Client: How does a binder grip a surface where charged side chains, small greasy patches and exposed backbone carbonyls lie side by side? That is what this site on the PpiC domain of the chaperone SurA from Methylococcus capsulatus offers.

The target sequence is: DREYRLGHILIATPREASPDEVKKARERADRVVKELKAGLDFKDASIRYSDDPQALEGGDLGWRKLSEIPSHIAEVVGGMKDGEVSDPIRSPGGYHIVKMLA

The starting design, an 87-residue minibinder, is: MTEEEIEIFRYDFLIIVAAYKIFKREGKNPKEIKEELAEVLLSRLSKMQPGAREKAKEVFEYLLENEKGLTEEQKKVLEIGIEILSE

In silico complex, binder last:
């Protein structure tokens, strides 16, 4: 079975976020994706922007099989090329940005 | 202050240490670095429970006075963080 190595950034929404707060989180996530596609190092972006517990480690999730990846991320991962950065992915906790590290 | 609280905000301290190194590598001057660190730190704290700024300040002060083995850079970052949280 194929394994994936992903970088992950979370742009969290506040608990019980209003529609406006969700929109602002999406706008922030879009800016982060733009910076990443313009060349910002993913580990640096994680440290600067990520609300994820792995932010300090650069968001590196290690090697995972597709079945070990949350379904909303897994649906996107299968179509990604090495080095590709996803568009923001919505979940109840906020917006996820992933990078195909290998 | 509890050990759990110390560990929560120690993570934020480590984040801004890492961010400080990034901003120095980017060639930012001291004023720019403080502004960028404030954005990183305050954004993270704004997503926590009320009172997080005050608690983070208490923890940063505790670390500066009590943590063994801090590098000079780490002490400088703690001082910047305390300054940010005092404003």
């Amino acid at each position: 079975d194929r394994e994936y190595r992903l970088g992950h950034i979370l742009i969290a929404t506040p608990r019980e976020a209003s529609p406006d707060e969700v929109k602002k989180a999406r706008e922030r996530a879009d800016r982060v994706v733009k910076e990443l596609k313009a060349g910002l190092d993913f580990k640096d972006a994680s440290i600067r922007y990520s609300d994820d517990p792995q932010a300090l480690e650069g968001g590196d999730l290690g090697w995972r099989k597709l079945s070990e990846i949350p379904s909303h991320i897994a649906e996107v991962v299968g179509g990604m090329k090495d080095g590709e950065v996803s568009d923001p992915i919505r979940s109840p906790g906020g917006y996820h940005i992933v990078k195909m590290l290998a | 202050m509890t050990e759990e609280e110390i560990e929560i905000f120690r993570y934020d301290f480590l984040i801004i240490v890492a961010a400080y190194k990034i901003f120095k590598r980017e060639g930012k001057n001291p004023k720019e670095i403080k502004e960028e660190l404030a954005e990183v730190l305050l954004s993270r704290l704004s997503k926590m429970q009320p009172g997080a700024r005050e608690k983070a300040k208490e923890v940063f002060e505790y670390l500066l006075e009590n943590e063994k083995g801090l590098t000079e850079e780490q002490k400088k970052v703690l001082e910047i963080g305390i300054e940010i949280l005092s404003e």

Consultant: Each feature needs its own partner: an opposite charge, a nonpolar side chain or a hydrogen bond donor. The starting design presents these from its first two helices. All structures and outcomes here come from computer prediction rather than measurement, so real binding may differ.

Client: What about the binder variant A19S/E36S? A19, in helix 1, just grazes the target's I47, and E36, in helix 2, forms a salt bridge with the target's R48.

Consultant: It scores far below the starting design, and no reliable bound arrangement emerges. Serine cannot replace the charge of E36, and it also makes position 19 more polar beside a hydrophobic residue. Either change could be responsible.

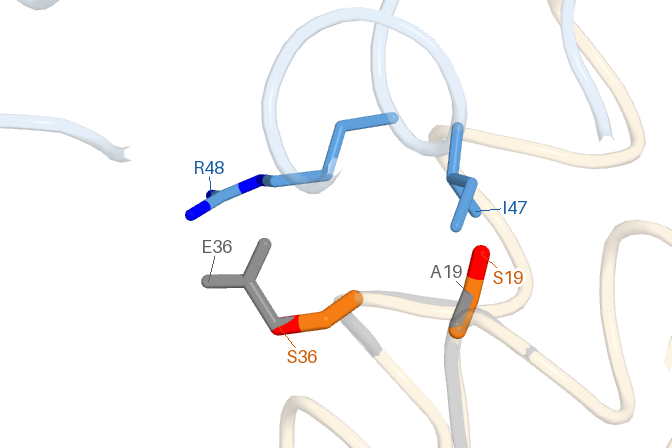
A19S/E36S is laid onto the earlier design's pose near target I47 and R48, with old side chains in gray, new ones in orange and target residues in blue. Only one of the repeated predictions is pictured each time, with dashes for its possible hydrogen bonds; the discussion ignores those that don't recur across predictions.

Client: And R25V? This helix 1 arginine pairs with the target's D44.

Consultant: That mutation is predicted to impair binding severely, leaving the binder's placement uncertain. Valine is short and uncharged, so the likely cost is the salt bridge, though valine also suits a helix less well.

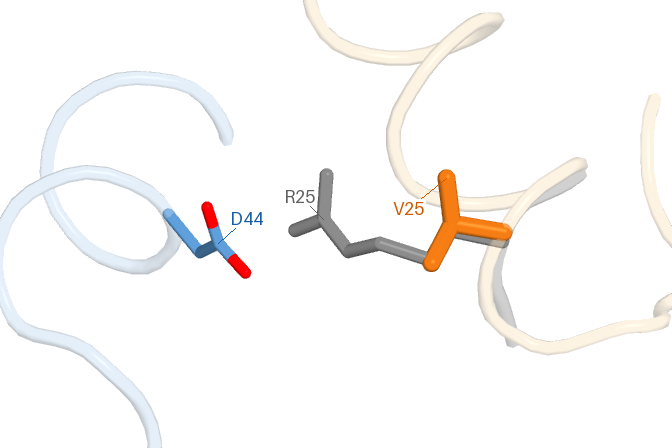
R25V is superimposed on the earlier design's pose beside target D44.

Client: R44, in the binder's helix 2, hydrogen bonds to the backbone of target S50. How does R44Q fare?

Consultant: It is computed to be strongly unfavorable, with no trustworthy complex. Glutamine can donate hydrogen bonds too, so I infer that the position needs arginine's reach or its charged, spreading tip.

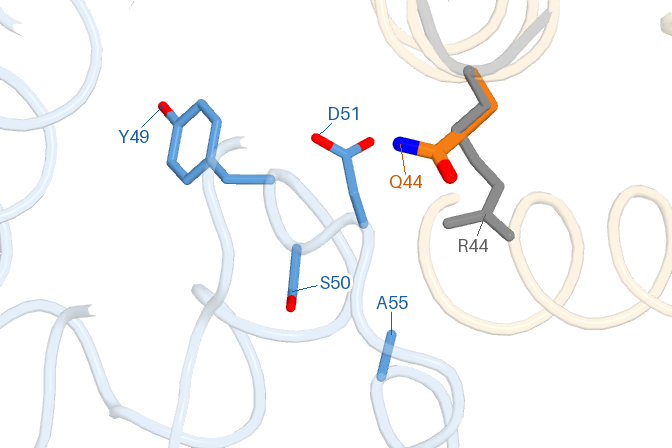
R44Q is placed on the earlier design's pose near target Y49, S50, D51 and A55.

Client: Take Y11N/I22E, both in helix 1. Y11 lies against target L56 and hydrogen bonds to the backbone of P53, A55 and L56, while I22 rests on target D44 and I47.

Consultant: The pair scores far below the starting design, and the docking becomes uncertain. Asparagine lacks tyrosine's ring and length, while glutamate puts a negative charge near the target's D44. Both are plausible harms, and this variant cannot separate them.

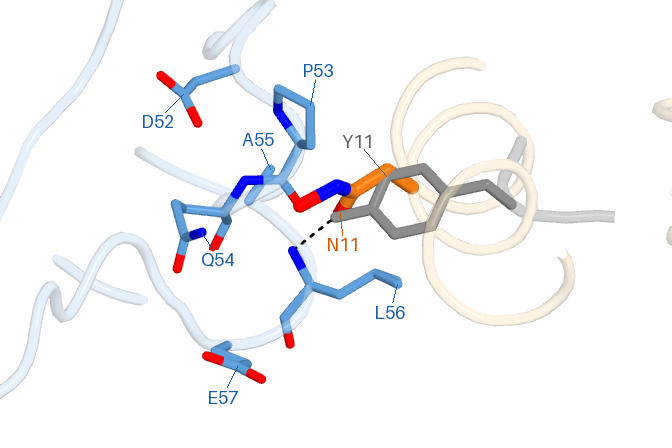
Y11N is shown with target D52, P53, Q54, A55, L56 and E57.

Client: What does D12L do? The binder's D12, in helix 1, has no lasting contact with the target.

Consultant: It is predicted to improve binding, so this variant becomes the parent sequence, the one that new mutations are made on and compared with. L12 does not engage the target either, but the binder's R44 gains hydrogen bonds to the backbone of target I47 and R48. Leucine favors helices more than aspartate does and may steady the fold, although the contacts do not reveal the link.

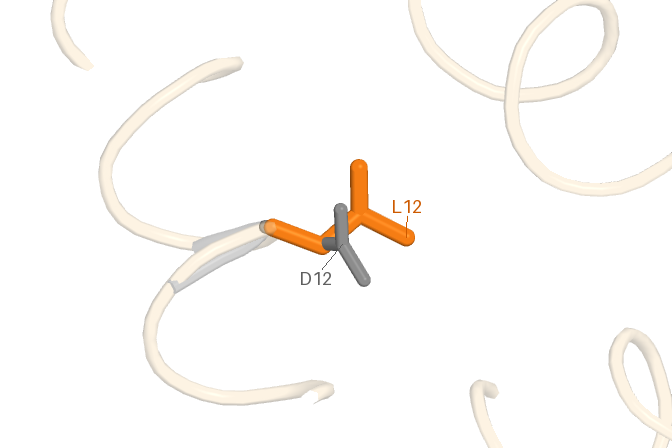
D12L is shown with no target residue close enough to draw.

Client: The binder's R44 now bonds to the backbone of target I47, R48 and S50. What happens with R44Y?

Consultant: It scores far below the parent sequence, without a dependable bound structure. A stiff ring with a single hydroxyl probably cannot serve a cluster of carbonyls as arginine's guanidinium group can.

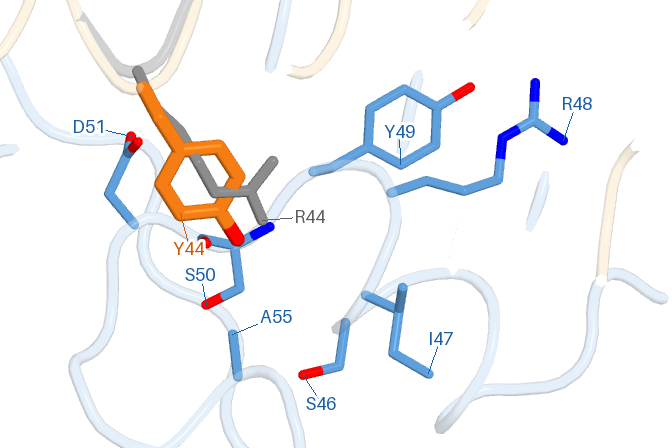
R44Y is overlaid on the earlier design's pose among target S46 through D51 and A55.

Client: How about Y11R/V40I? In this parent, Y11 keeps its earlier contacts and also hydrogen bonds to target E57. V40, in helix 2, only brushes target I47 and R48.

Consultant: The combination is computed to be unfavorable. R11 makes a salt bridge with E57 and still lies against L56, but of its backbone bonds only that to P53 survives. I40 settles against target R48. Elsewhere, the binder's I15 loses target A55, and its R44 loses the bond to R48's backbone. The new contacts apparently fail to repay the losses, though neither mutation can be singled out.

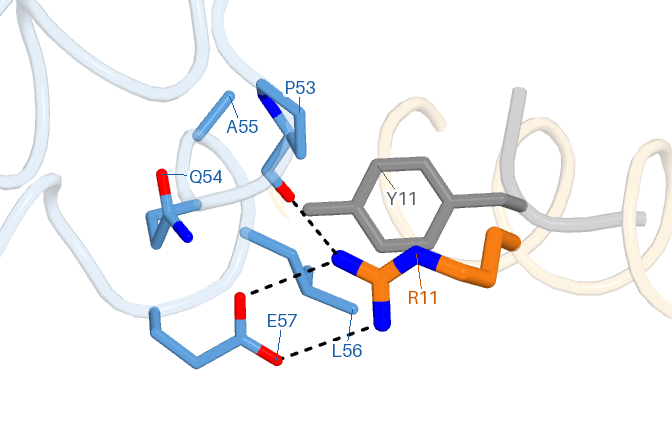
Y11R appears beside target P53, Q54, A55, L56 and E57.

Client: F23, in helix 1, leans on the target's R48. What is the prediction for F23R?

Consultant: It is predicted to impair binding greatly, and no convincing pose results. An aromatic face is a good partner for an arginine side chain. The mutation removes that face and probably adds repulsion between positive charges.

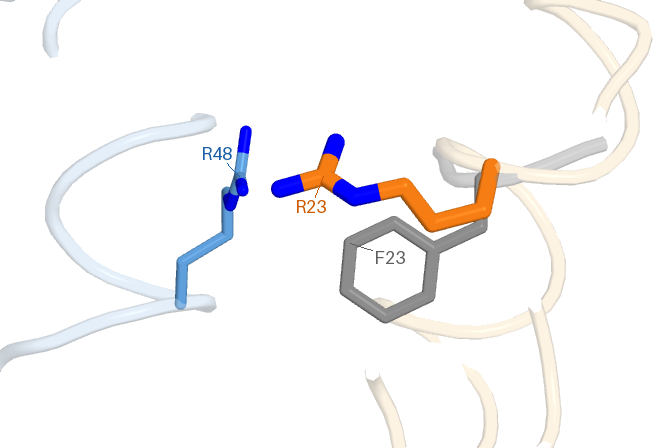
F23R is laid onto the earlier design's pose next to target R48.

Client: And E26D? That helix 1 glutamate also forms a salt bridge with target R48.

Consultant: It scores about level with the parent sequence, which stays unchanged. The shorter D26 makes no consistent contact with the target. This bridge therefore seems dispensable, perhaps because the binder's E36 can also pair with R48.

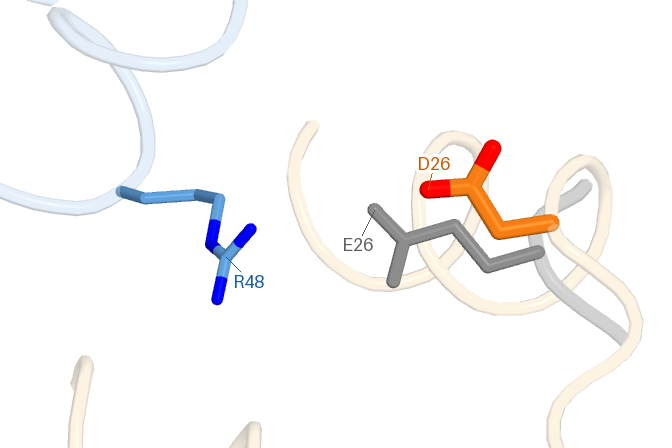
E26D is shown with target R48.

Client: Consider E39R/K47R in helix 2. In the parent, E39 pairs with target R28. The binder's K47 sits near that same positive charge, while resting against target D51 and forming a salt bridge with it.

Consultant: This variant is predicted to impair binding. R39 loses the bridge and finds no stable partner. R47 keeps the D51 bridge, but gives up the close packing and remains near R28. Extra positive charge facing R28 is a plausible problem, though either mutation could contribute.

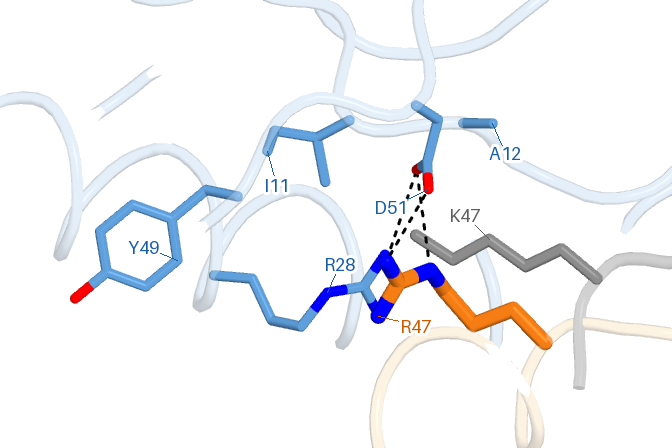
K47R is drawn with target I11, A12, R28, Y49 and D51.

Client: What about E39D, shortening the acid that pairs with target R28?

Consultant: It is computed to be favorable and is carried forward alongside D12L. D39 keeps the salt bridge. The less flexible aspartate may hold it at a better distance, but the bridge alone does not explain the gain.

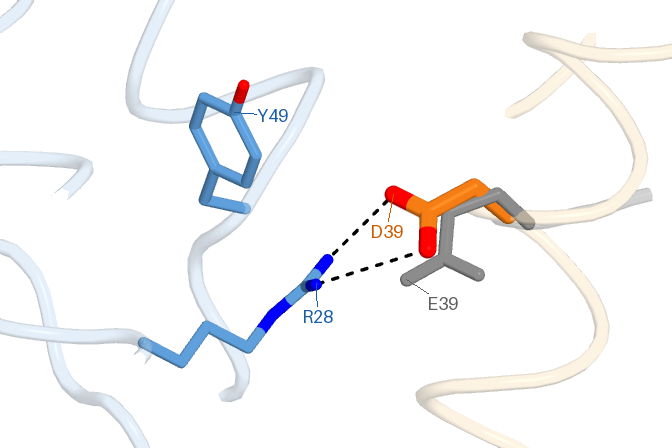
E39D is shown near target R28 and Y49.

Client: How does I15R/K47L do? The binder's I15, in helix 1, sits against target A55 and L56. Its K47, still near target R28 and bridged to D51, now also touches target A12 and hydrogen bonds to its backbone.

Consultant: It scores far below the parent sequence. R15 trades hydrophobic contact for hydrogen bonds to the backbone of target S46, I47 and S50, while L47 keeps only packing against D51. The binder's R44 loses its bonds to I47 and S50 and pairs with D51 instead, and the bridge from D39 to target R28 disappears. R15 may be competing for the carbonyls that R44 uses, but the loss of the lysine could matter as much.

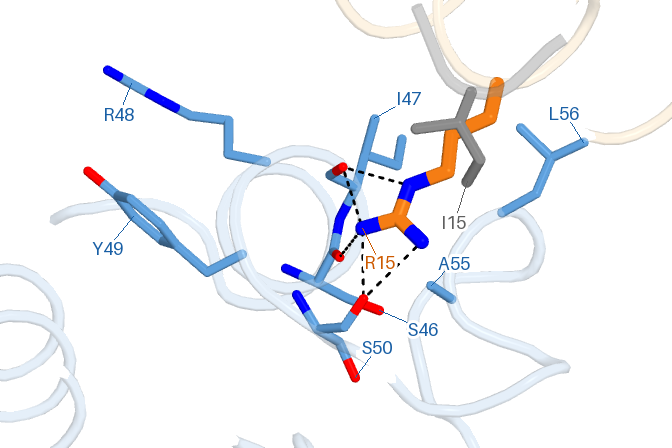
I15R is drawn among target S46 through S50, A55 and L56.

Client: And A19Y/E36Q? Again, A19 lightly touches target I47 and E36 pairs with target R48.

Consultant: These are computed to be highly unfavorable, and the binder has no well-defined position. Tyrosine may be too bulky, and glutamine keeps glutamate's shape without its charge. As with A19S/E36S, losing the acid is a suspect, but position 19 changes both times too.

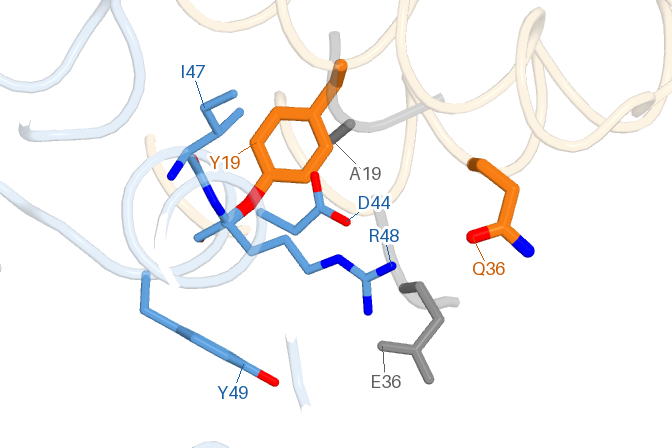
A19Y/E36Q is shown with target D44, I47, R48 and Y49.

Client: What follows from D39T, at the aspartate bridged to target R28?

Consultant: It is predicted to impair binding sharply. T39 has no persistent target contact, and the binder's K47 stops nestling against target A12. Since both acids form the bridge and neutral threonine does not, negative charge seems to be what this position needs.

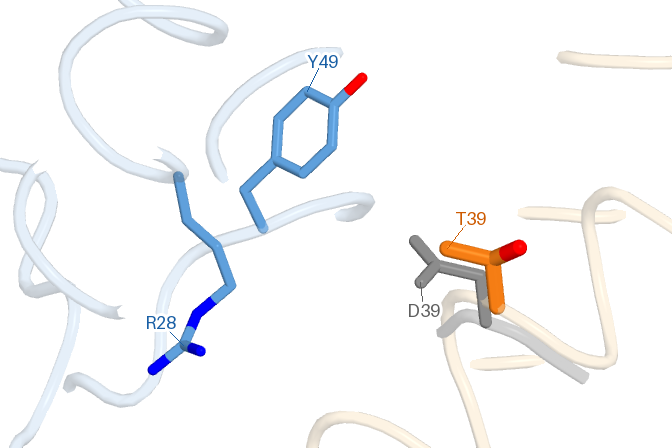
D39T appears near target R28 and Y49.

Client: What of F23E/R44N? F23 covers the side chain of target R48, and the binder's R44 bonds to the backbone of target I47, R48 and S50.

Consultant: The variant scores far below the parent sequence and yields no credible pose. Glutamate could in principle pair with R48, but it sacrifices the ring, and asparagine is probably too short to do R44's job. Both positions have already proved sensitive in the predictions, so either could account for this.

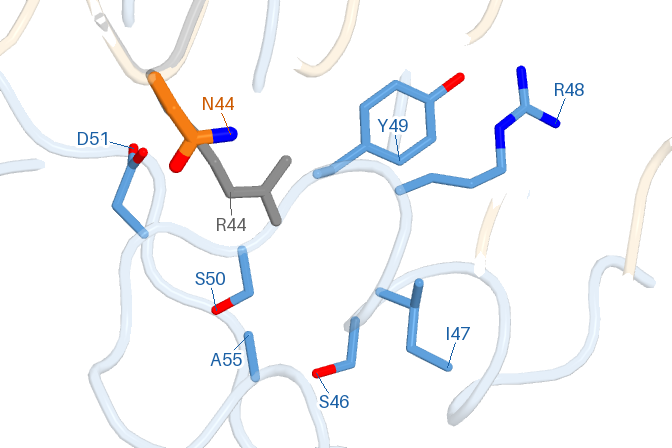
R44N is superimposed on the earlier design's pose near target S46 through D51 and A55.

Client: And Y11R/R44H? Y11 here contacts target L56 and bonds to the backbone of P53 and L56, while the binder's R44 holds the same backbone cluster as before.

Consultant: Together they are computed to be very unfavorable. R11 merely skims target Q54, and H44 hardly reaches target S50 and D51. Binder I15 loses target A55, D39 loses R28, and K47 loses its packing with A12. Removing both sets of backbone bonds seems to loosen the wider interface.

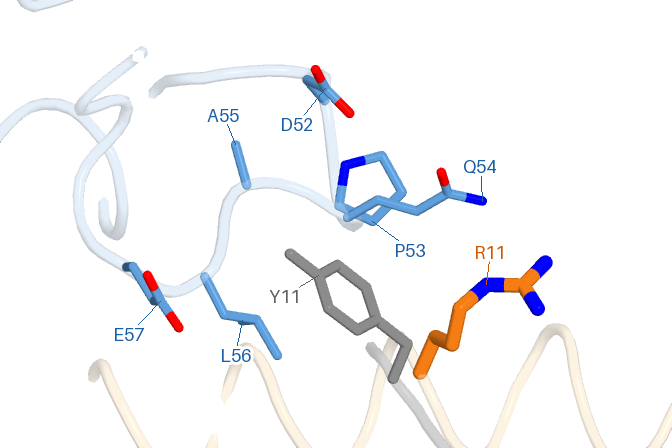
Y11R is shown beside target D52 through E57.

Client: What about K47R alone? The binder's lysine lies near target R28, touches A12 and D51, bonds to A12's backbone and forms a salt bridge with D51.

Consultant: It scores below the parent sequence. R47 retains the D51 bridge and remains near R28, but loses the A12 hydrogen bond and the packing against both A12 and D51. Lysine's slimmer tip probably fits better, so keeping the charge is not enough.

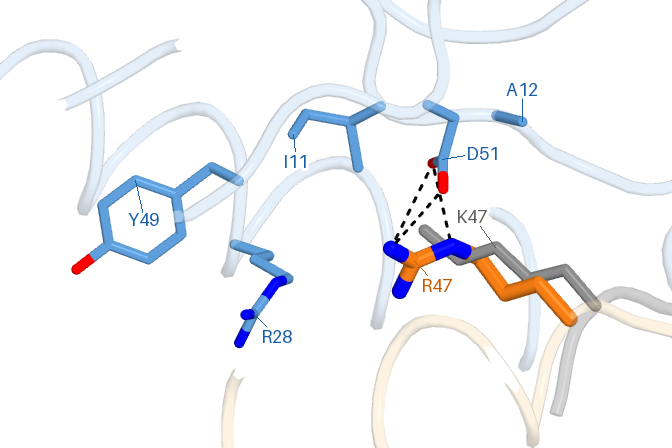
K47R is shown among target I11, A12, R28, Y49 and D51.

Client: How does I16A/S43V fare? I16, in helix 1, has no regular target contact, and S43, in helix 2, only grazes target R28.

Consultant: The pair is predicted to improve binding, and both mutations are kept. A16 stays clear of the target, while V43 presses against R28. The binder's K47 is no longer close to R28's charge, although its loop residue K28 now approaches target R48. Valine plausibly supplies a nonpolar surface for the arginine's long side chain, but I16A may also contribute.

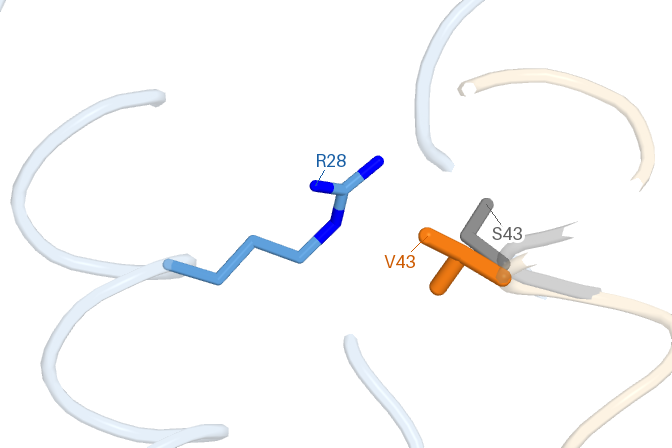
S43V is shown against target R28.

Client: Which design comes out best overall?

Consultant: The one carrying D12L/I16A/E39D/S43V. It scores far above the starting design, and its interface is predicted with confidence.

Its sequence is: MTEEEIEIFRYLFLIAVAAYKIFKREGKNPKEIKEELADVLLVRLSKMQPGAREKAKEVFEYLLENEKGLTEEQKKVLEIGIEILSE

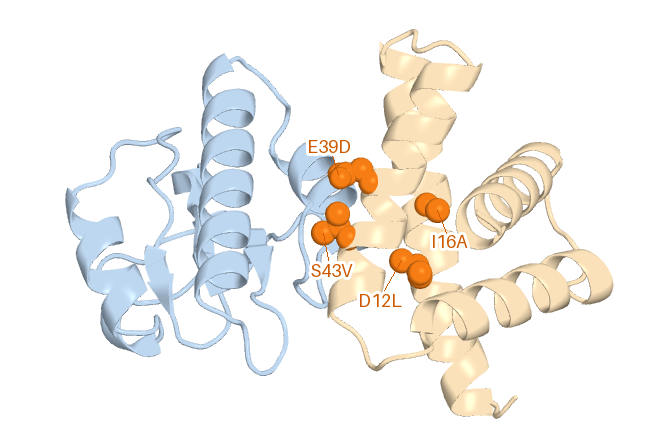
The final complex shows the target in pale blue, the binder in pale orange and the side chains that differ from the start as orange spheres.

Client: So what does this target want from a binder?

Consultant: The predictions favor an arginine at binder position 44 for the backbone of target I47, R48 and S50, and another at 25 for target D44. They favor an aromatic ring at 23 against target R48, an acid at 39 for target R28, preferably aspartate, and lysine at 47 for target A12 and D51.

With less certainty, since these positions change only in pairs, they favor tyrosine at 11 and isoleucine at 15 around target L56, isoleucine at 22 over target I47, glutamate at 36 for target R48, and valine at 43 against target R28. The binder's E26 bridge seems optional, while leucine at 12 helps without touching the target.

The changes to avoid are replacing either key arginine, neutralizing position 39, and putting positive charge at 23. Even a like-charged swap such as K47R, or a variant that gains a new salt bridge, can score lower when backbone bonds and close packing are lost.